Target, small ribosomal subunit protein bS6: MNKYEVMFIVRPDMEEAEIKKTADDMKKVLADNGAKFLEEKSLGQKELAYEINKFKTGYYYLFVVEAESKATKEFDRVARINESLLRHLVVKVED

Starting design, a 63-residue helical minibinder: SNEMERKLRTVASFVDPAHYPLVVRVAELAAAGGASDEELEEIIVRLPRLFRRRVRNILREFQ

A model of the two together, with the target as the first chain:
């Protein structure tokens, strides 16, 4: 088990319920693969560093999990094909 | 390393426009391999608290 910080940005041009469902779907990917959630934060809508797909803002999420690497690999795979995600990042926490 | 620089540049895409150049500078200095921990930390402390931790964690991962 390793500790991971997972961030992602959801496109802003959807209803609030759809944005939340997108984040919940990404949470489920980790949970279904054995991740234990230590922190879950909805950080709200923020200005992007630069324009992505013509969007200037996005909804930011942060999870901190304990998981095996297979969970973060599956998260990465799903995130890459999810058109509602503008960006994602998985960072392993080292002691 | 290329993976470390890639992850740092991904963090740069998450920050606000005012802090984007700082994270890019950290990524470039770290990838070049000559910067001291002190030199990197002087830039990192200027980031929002949320992103300071992420940048530090990435740098530690690749030590």
């Amino acid at each position: 088990m390793n500790k991971y910080e997972v961030m992602f940005i959801v496109r802003p041009d959807m209803e609030e319920a759809e944005i939340k469902k997108t984040a919940d779907d990404m949470k489920k990917v980790l949970a279904d693969n054995g991740a234990k959630f230590l922190e879950e934060k909805s950080l709200g809508q923020k200005e992007l560093a630069y324009e992505i797909n013509k969007f200037k803002t996005g909804y930011y999420y942060l999870f901190v999990v304990e998981a095996e690497s297979k969970a973060t690999k599956e998260f990465d795979r799903v995130a890459r094909i999810n058109e509602s995600l503008l960006r994602h990042l998985v960072v392993k926490v080292e002691d | 390393s290329n993976e470390m620089e890639r992850k740092l540049r991904t963090v740069a895409s998450f920050v606000d426009p005012a802090h984007y150049p700082l994270v890019v500078r950290v990524a470039e200095l770290a990838a070049a391999g000559g910067a001291s921990d002190e030199e990197l930390e002087e830039i990192i402390v200027r980031l929002p608290r949320l992103f300071r931790r992420r940048v530090r964690n990435i740098l530690r991962e690749f030590q």

The site is a face of the target's β-sheet, where nonpolar Met7, Ile9, Leu89 and Val91 lie among charged residues such as Glu5 and Arg87. Target loops carrying Ala49, Tyr50, Val93 and Glu94 border it. Every structure and effect on binding described here is a computed prediction, not a measurement.

Each mutant is compared with its parent, the best design so far. The first parent is the starting design, which has no reliable placement on the target.

## Positions 14 and 54

Could Phe14Trp/Arg54Lys boost affinity for the target? No, it is predicted to reduce binding. The pair enlarges a ring in binder helix 1 and exchanges one positive side chain for another in helix 4. Neither design docks convincingly, so contacts cannot apportion the blame. The parent stays.

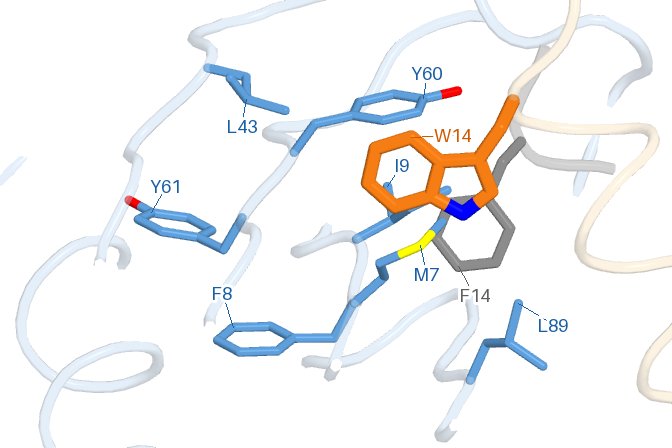
Phe14Trp near target Met7, Ile9, Tyr60 and Leu89, with the old side chain gray, the new one orange and target residues blue. In every panel, a dashed line is a polar contact in that particular model; only those that persist from model to model count as bonds in the text.

## Position 11

How is Val11Met expected to bind relative to the parent? Likely less well, and it is dropped. A longer, flexible side chain replaces a branched one in helix 1, but the binder's placement remains uncertain, leaving the loss unexplained.

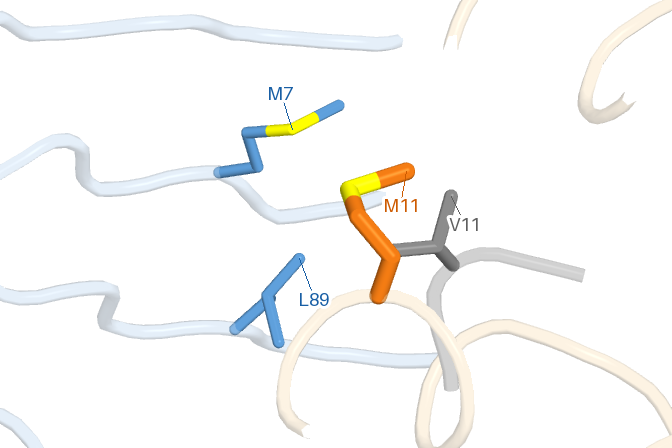
Val11Met near target Met7 and Leu89.

## Positions 3 and 16

Should Glu3Asp/Asp16Ala be avoided? No, predicted binding improves, and this mutant becomes the parent. It shortens an acid in helix 1 and removes another from the following loop. The binder now takes a definite position, yet neither new residue touches the target consistently. Their contacts do not explain the gain, and neither can be credited alone.

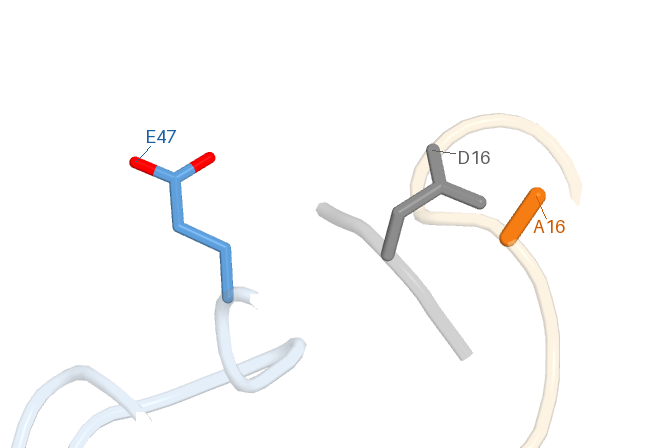
Asp16Ala near target Glu47.

## Position 7

What does Lys7Tyr do to recognition of the target? Predicted recognition suffers greatly, so lysine stays. From helix 1, Lys7 rests against target Leu89 and hydrogen-bonds to the backbone of target Val90. With tyrosine, the docking becomes uncertain. A rigid ring may be unable to mimic a slender chain with a donor at its tip.

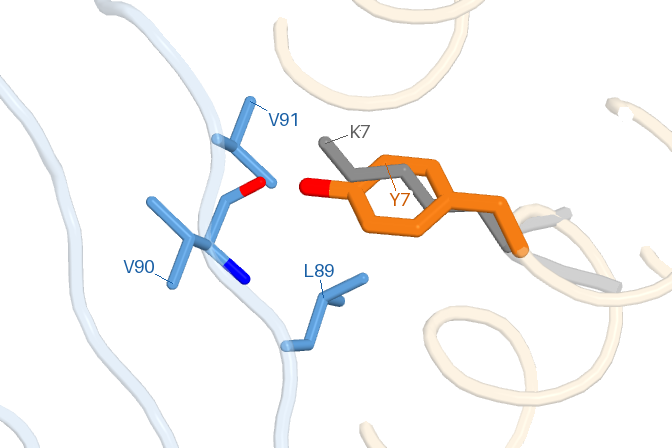
Lys7Tyr laid onto the parent's pose, beside target Leu89, Val90 and Val91.

## Position 60

Does Arg60Lys compromise recognition? No, it looks unaffected in the model. Arg60 in helix 4 forms a salt bridge with target Glu94, which the shorter lysine only grazes. That bridge therefore seems to contribute little. The parent is kept.

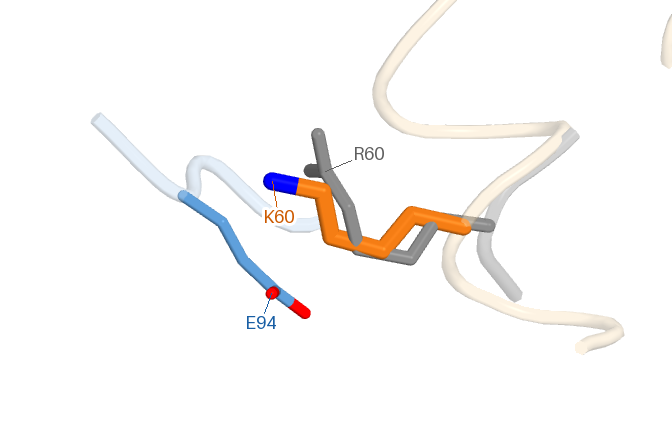
Arg60Lys near target Glu94.

## Position 13

Should Ser13Glu go into affinity maturation? No, it is predicted to undermine binding. Ser13 in helix 1 hydrogen-bonds to target Tyr50 and leans on target Arg87. Glutamate keeps both contacts and adds a salt bridge to Arg87.

The interface also shifts: binder Val15 and Pro17 gain contacts, while binder Lys7 loses its hold on target Leu89 and Val90. That loss may outweigh an attractive new charge pair. Serine stays.

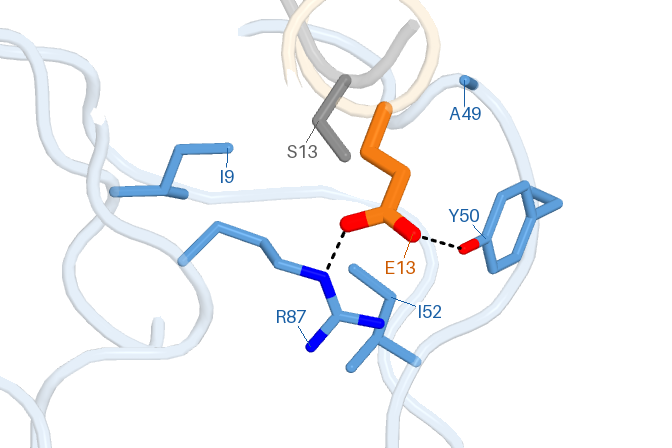
Ser13Glu near target Ala49, Tyr50 and Arg87.

## Position 9

Could Arg9Met strengthen binding? No, the prediction is weaker binding, and arginine is retained. Arg9 in helix 1 only brushes target Tyr50, yet the uncharged mutant has no dependable placement. So faint a contact does not account for the result.

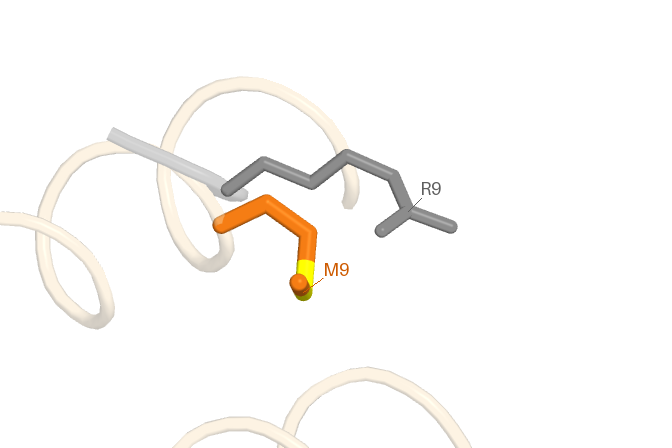
Arg9Met, with no target residue close enough to draw.

## Position 14

What is the expected outcome of Phe14Trp alone? Binding is likely far poorer than the parent's, so the mutant is set aside. Phe14 in helix 1 nestles among target Met7, Phe8, Ile9, Tyr60, Arg87 and Leu89. With tryptophan the binder no longer docks reliably, suggesting that the larger ring does not fit this pocket.

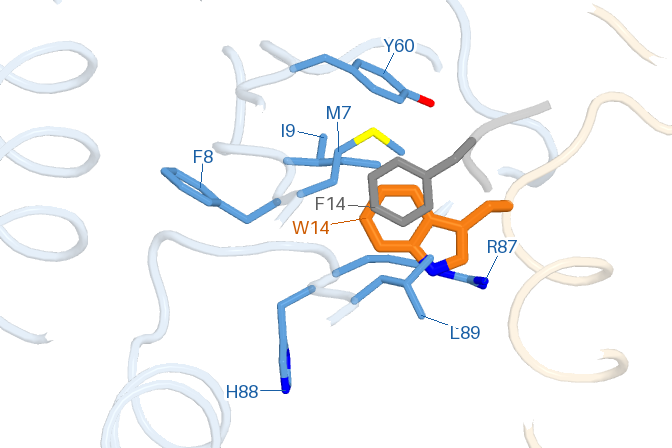
Phe14Trp among target Met7, Ile9, Tyr60, Arg87 and Leu89.

## Position 54

Should Arg54Ile be avoided? No, it greatly boosts predicted binding and is carried forward. Arg54 in helix 4 forms a salt bridge with target Glu5 and lies against target Met7. Isoleucine gives up the bridge and keeps the packing.

Elsewhere, a backbone hydrogen bond to target Tyr60 passes from binder Ser13 to Phe14, and binder Pro17 meets target Glu47, although hydrogen bonds to target Tyr50 and Lys92 are lost. A compact nonpolar residue plausibly suits the surface around target Met7 better than a long charged one.

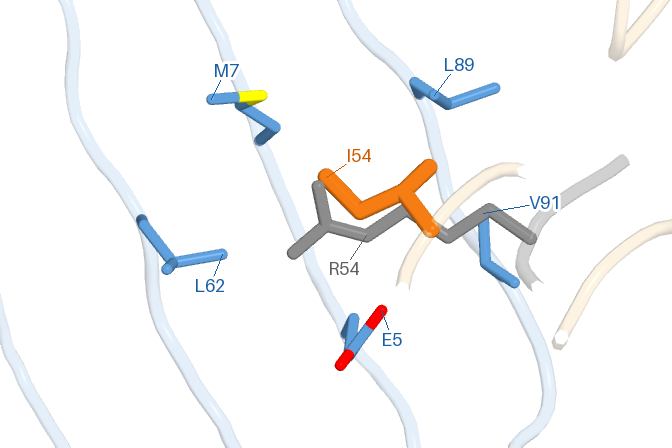
Arg54Ile near target Glu5, Met7, Leu89 and Val91.

## Position 57

How does Asn57Arg affect recognition? It suffers badly in the prediction, and the parent stands. Asn57 in helix 4 hydrogen-bonds to target Glu5 and touches target Val93. Arginine makes a salt bridge with Glu5 and also reaches target Val91, but binder Ile58, Arg60 and Glu61 lose their packing against target Val91, Glu94 and Lys92, respectively. The long side chain may displace the end of the helix.

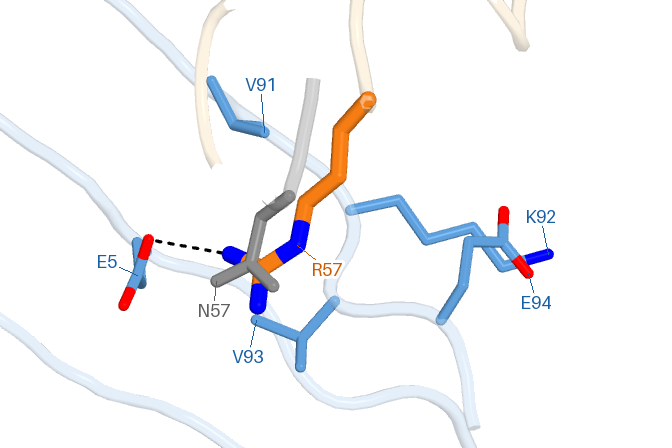
Asn57Arg near target Glu5, Val91 and Val93.

## Positions 16 and 17

Does Ala16Tyr/Pro17Trp compromise recognition? Yes, severely, according to the model, and neither mutation is kept. Loop residue Ala16 only skims the target, whereas tyrosine hydrogen-bonds to target Glu47 and presses against it. Pro17 in helix 2, however, fits against target Glu47, Leu48 and Ala49, and tryptophan retains only Ala49. Losing that fit may be the cost, though the two effects cannot be separated.

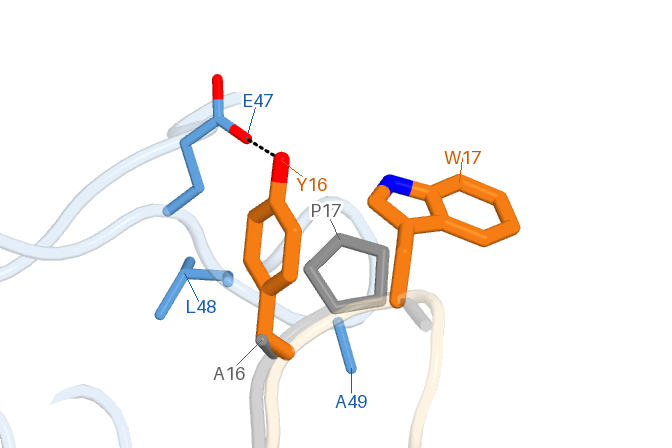
Ala16Tyr/Pro17Trp beside target Glu47, Leu48 and Ala49.

## Position 16

Should Ala16Asp go into affinity maturation? It is optional, as predicted binding seems unaffected. Alanine and the restored aspartate both make only glancing contact with target Glu47 and Ala49. Binder Leu50 gains packing with target Met7, while binder Glu61 loses packing with target Lys92. Alanine stays, though it appears inessential in this parent.

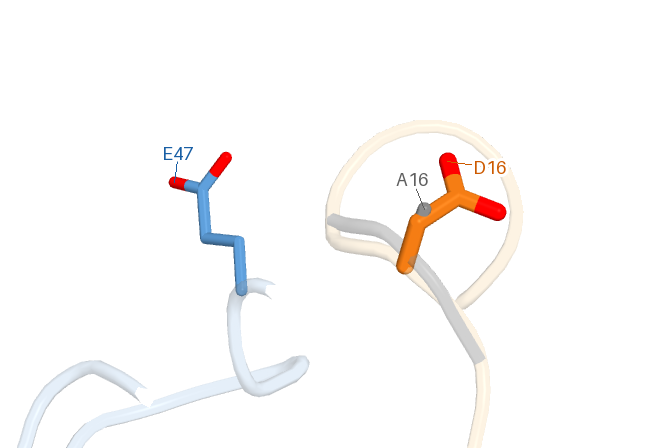
Ala16Asp near target Glu47.

## Positions 57 and 60

Could Asn57Ile/Arg60Lys boost affinity? No, computed binding falls sharply, and the pair is dropped. In the parent, these helix 4 residues hydrogen-bond to target Glu5 and rest on target Glu94, respectively; the mutant cannot be placed with confidence. Since Arg60Lys alone is neutral in an earlier parent, suspicion falls on isoleucine, whose side chain cannot hydrogen-bond.

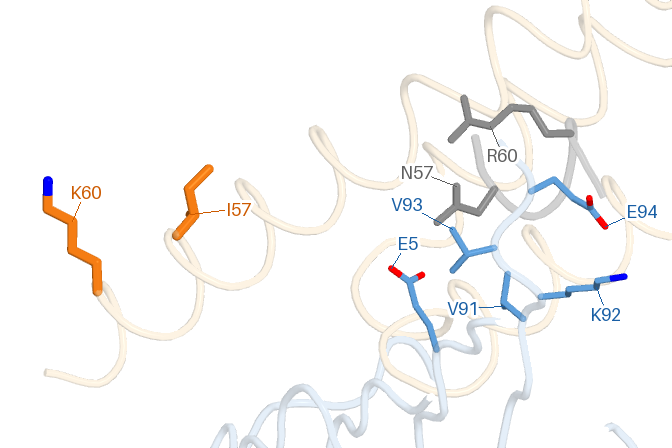
Asn57Ile/Arg60Lys laid onto the parent's pose, near target Glu5, Val93 and Glu94.

## Position 14 revisited

How is Phe14Met expected to compare with the parent? Binding is likely much improved, and this mutant becomes the parent. Methionine keeps the packing against target Met7, Ile9, Arg87, His88 and Leu89 and the backbone hydrogen bond to target Tyr60, though it no longer packs against target Phe8 or Tyr60.

Binder Ser13 gains hydrogen bonds to target Ala49 and Arg87, and binder Leu50 reaches target Met7. A flexible chain may fit the pocket more easily than either aromatic residue, letting its neighbors settle.

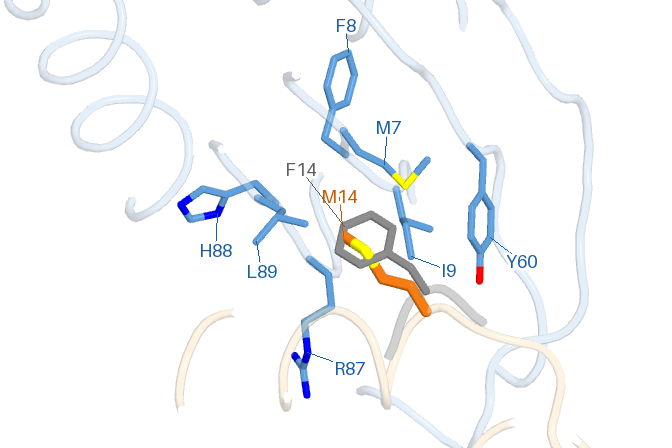
Phe14Met among target Met7, Ile9, Tyr60, Arg87 and Leu89.

## Positions 53 and 61

Should Arg53Tyr/Glu61Tyr be avoided? Yes, predicted binding drops steeply, so the parent remains. In helix 4, Arg53 forms a salt bridge with target Glu5, and Glu61 hydrogen-bonds to the backbone of target Lys92. The tyrosines touch those partners but make neither bond, and binder Ser13 loses its hydrogen bonds to target Ala49 and Arg87. Packing seems a poor substitute here, although either mutation could be responsible.

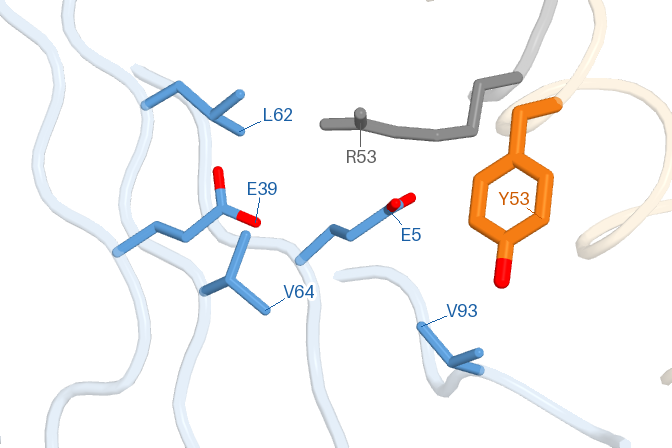
Arg53Tyr near target Glu5, Glu39, Leu62 and Val64.

## Position 54 revisited

What does Ile54Val do to recognition? In the model it looks essentially the same, and isoleucine is kept. The smaller valine loses the packing against target Met7 and only grazes target Glu5, Leu89 and Val91. Binder Met14 also loses target Leu89, but a new salt bridge between binder Arg53 and target Glu39 may compensate.

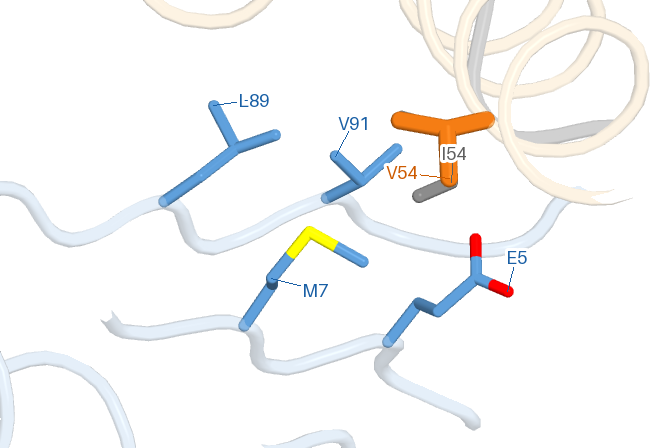
Ile54Val near target Glu5, Met7, Leu89 and Val91.

## What the target wants

The best design carries Glu3Asp/Phe14Met/Asp16Ala/Arg54Ile. It has a confidently modeled interface and is predicted to bind far better than the start.

Its sequence is: SNDMERKLRTVASMVAPAHYPLVVRVAELAAAGGASDEELEEIIVRLPRLFRRIVRNILREFQ

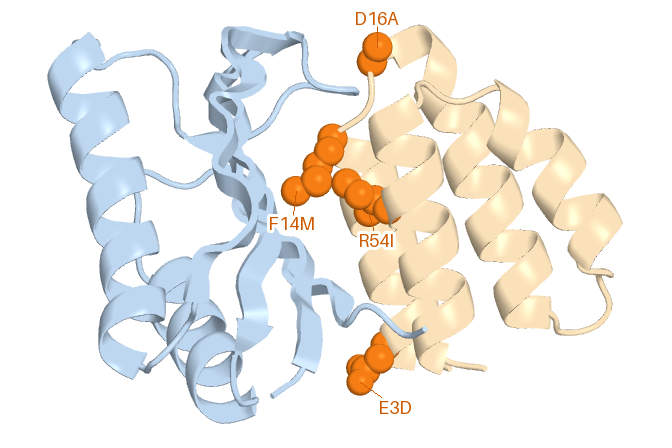
The whole final complex, with the target pale blue, the binder pale orange and side chains that differ from the start as orange spheres.

The predictions favor a nonpolar center of moderately sized side chains: flexible methionine at binder position 14, and isoleucine or valine at 54. Around them, binder Leu50 and Phe51 cover target Met7, binder Thr10 meets target Leu89, and binder Ile58 meets target Val91.

At the rim, they favor keeping well-placed polar groups. Binder Lys7, Ser13, Val15 and Glu61 hydrogen-bond to the target backbone, and binder Arg53 and Asn57 engage target Glu5. Binder Pro17 and Tyr20 fit against the target loop around Ala49. Binder Arg9 is preferred to methionine for unclear reasons, while position 16 accepts alanine or aspartate and position 60 accepts arginine or lysine.

The predictions disfavor tryptophan at binder position 14, tyrosine at 7, methionine at 11, and the paired aromatic replacements at 16/17 and 53/61. They also warn against adding a salt bridge at the expense of other contacts, as glutamate at 13 and arginine at 57 do.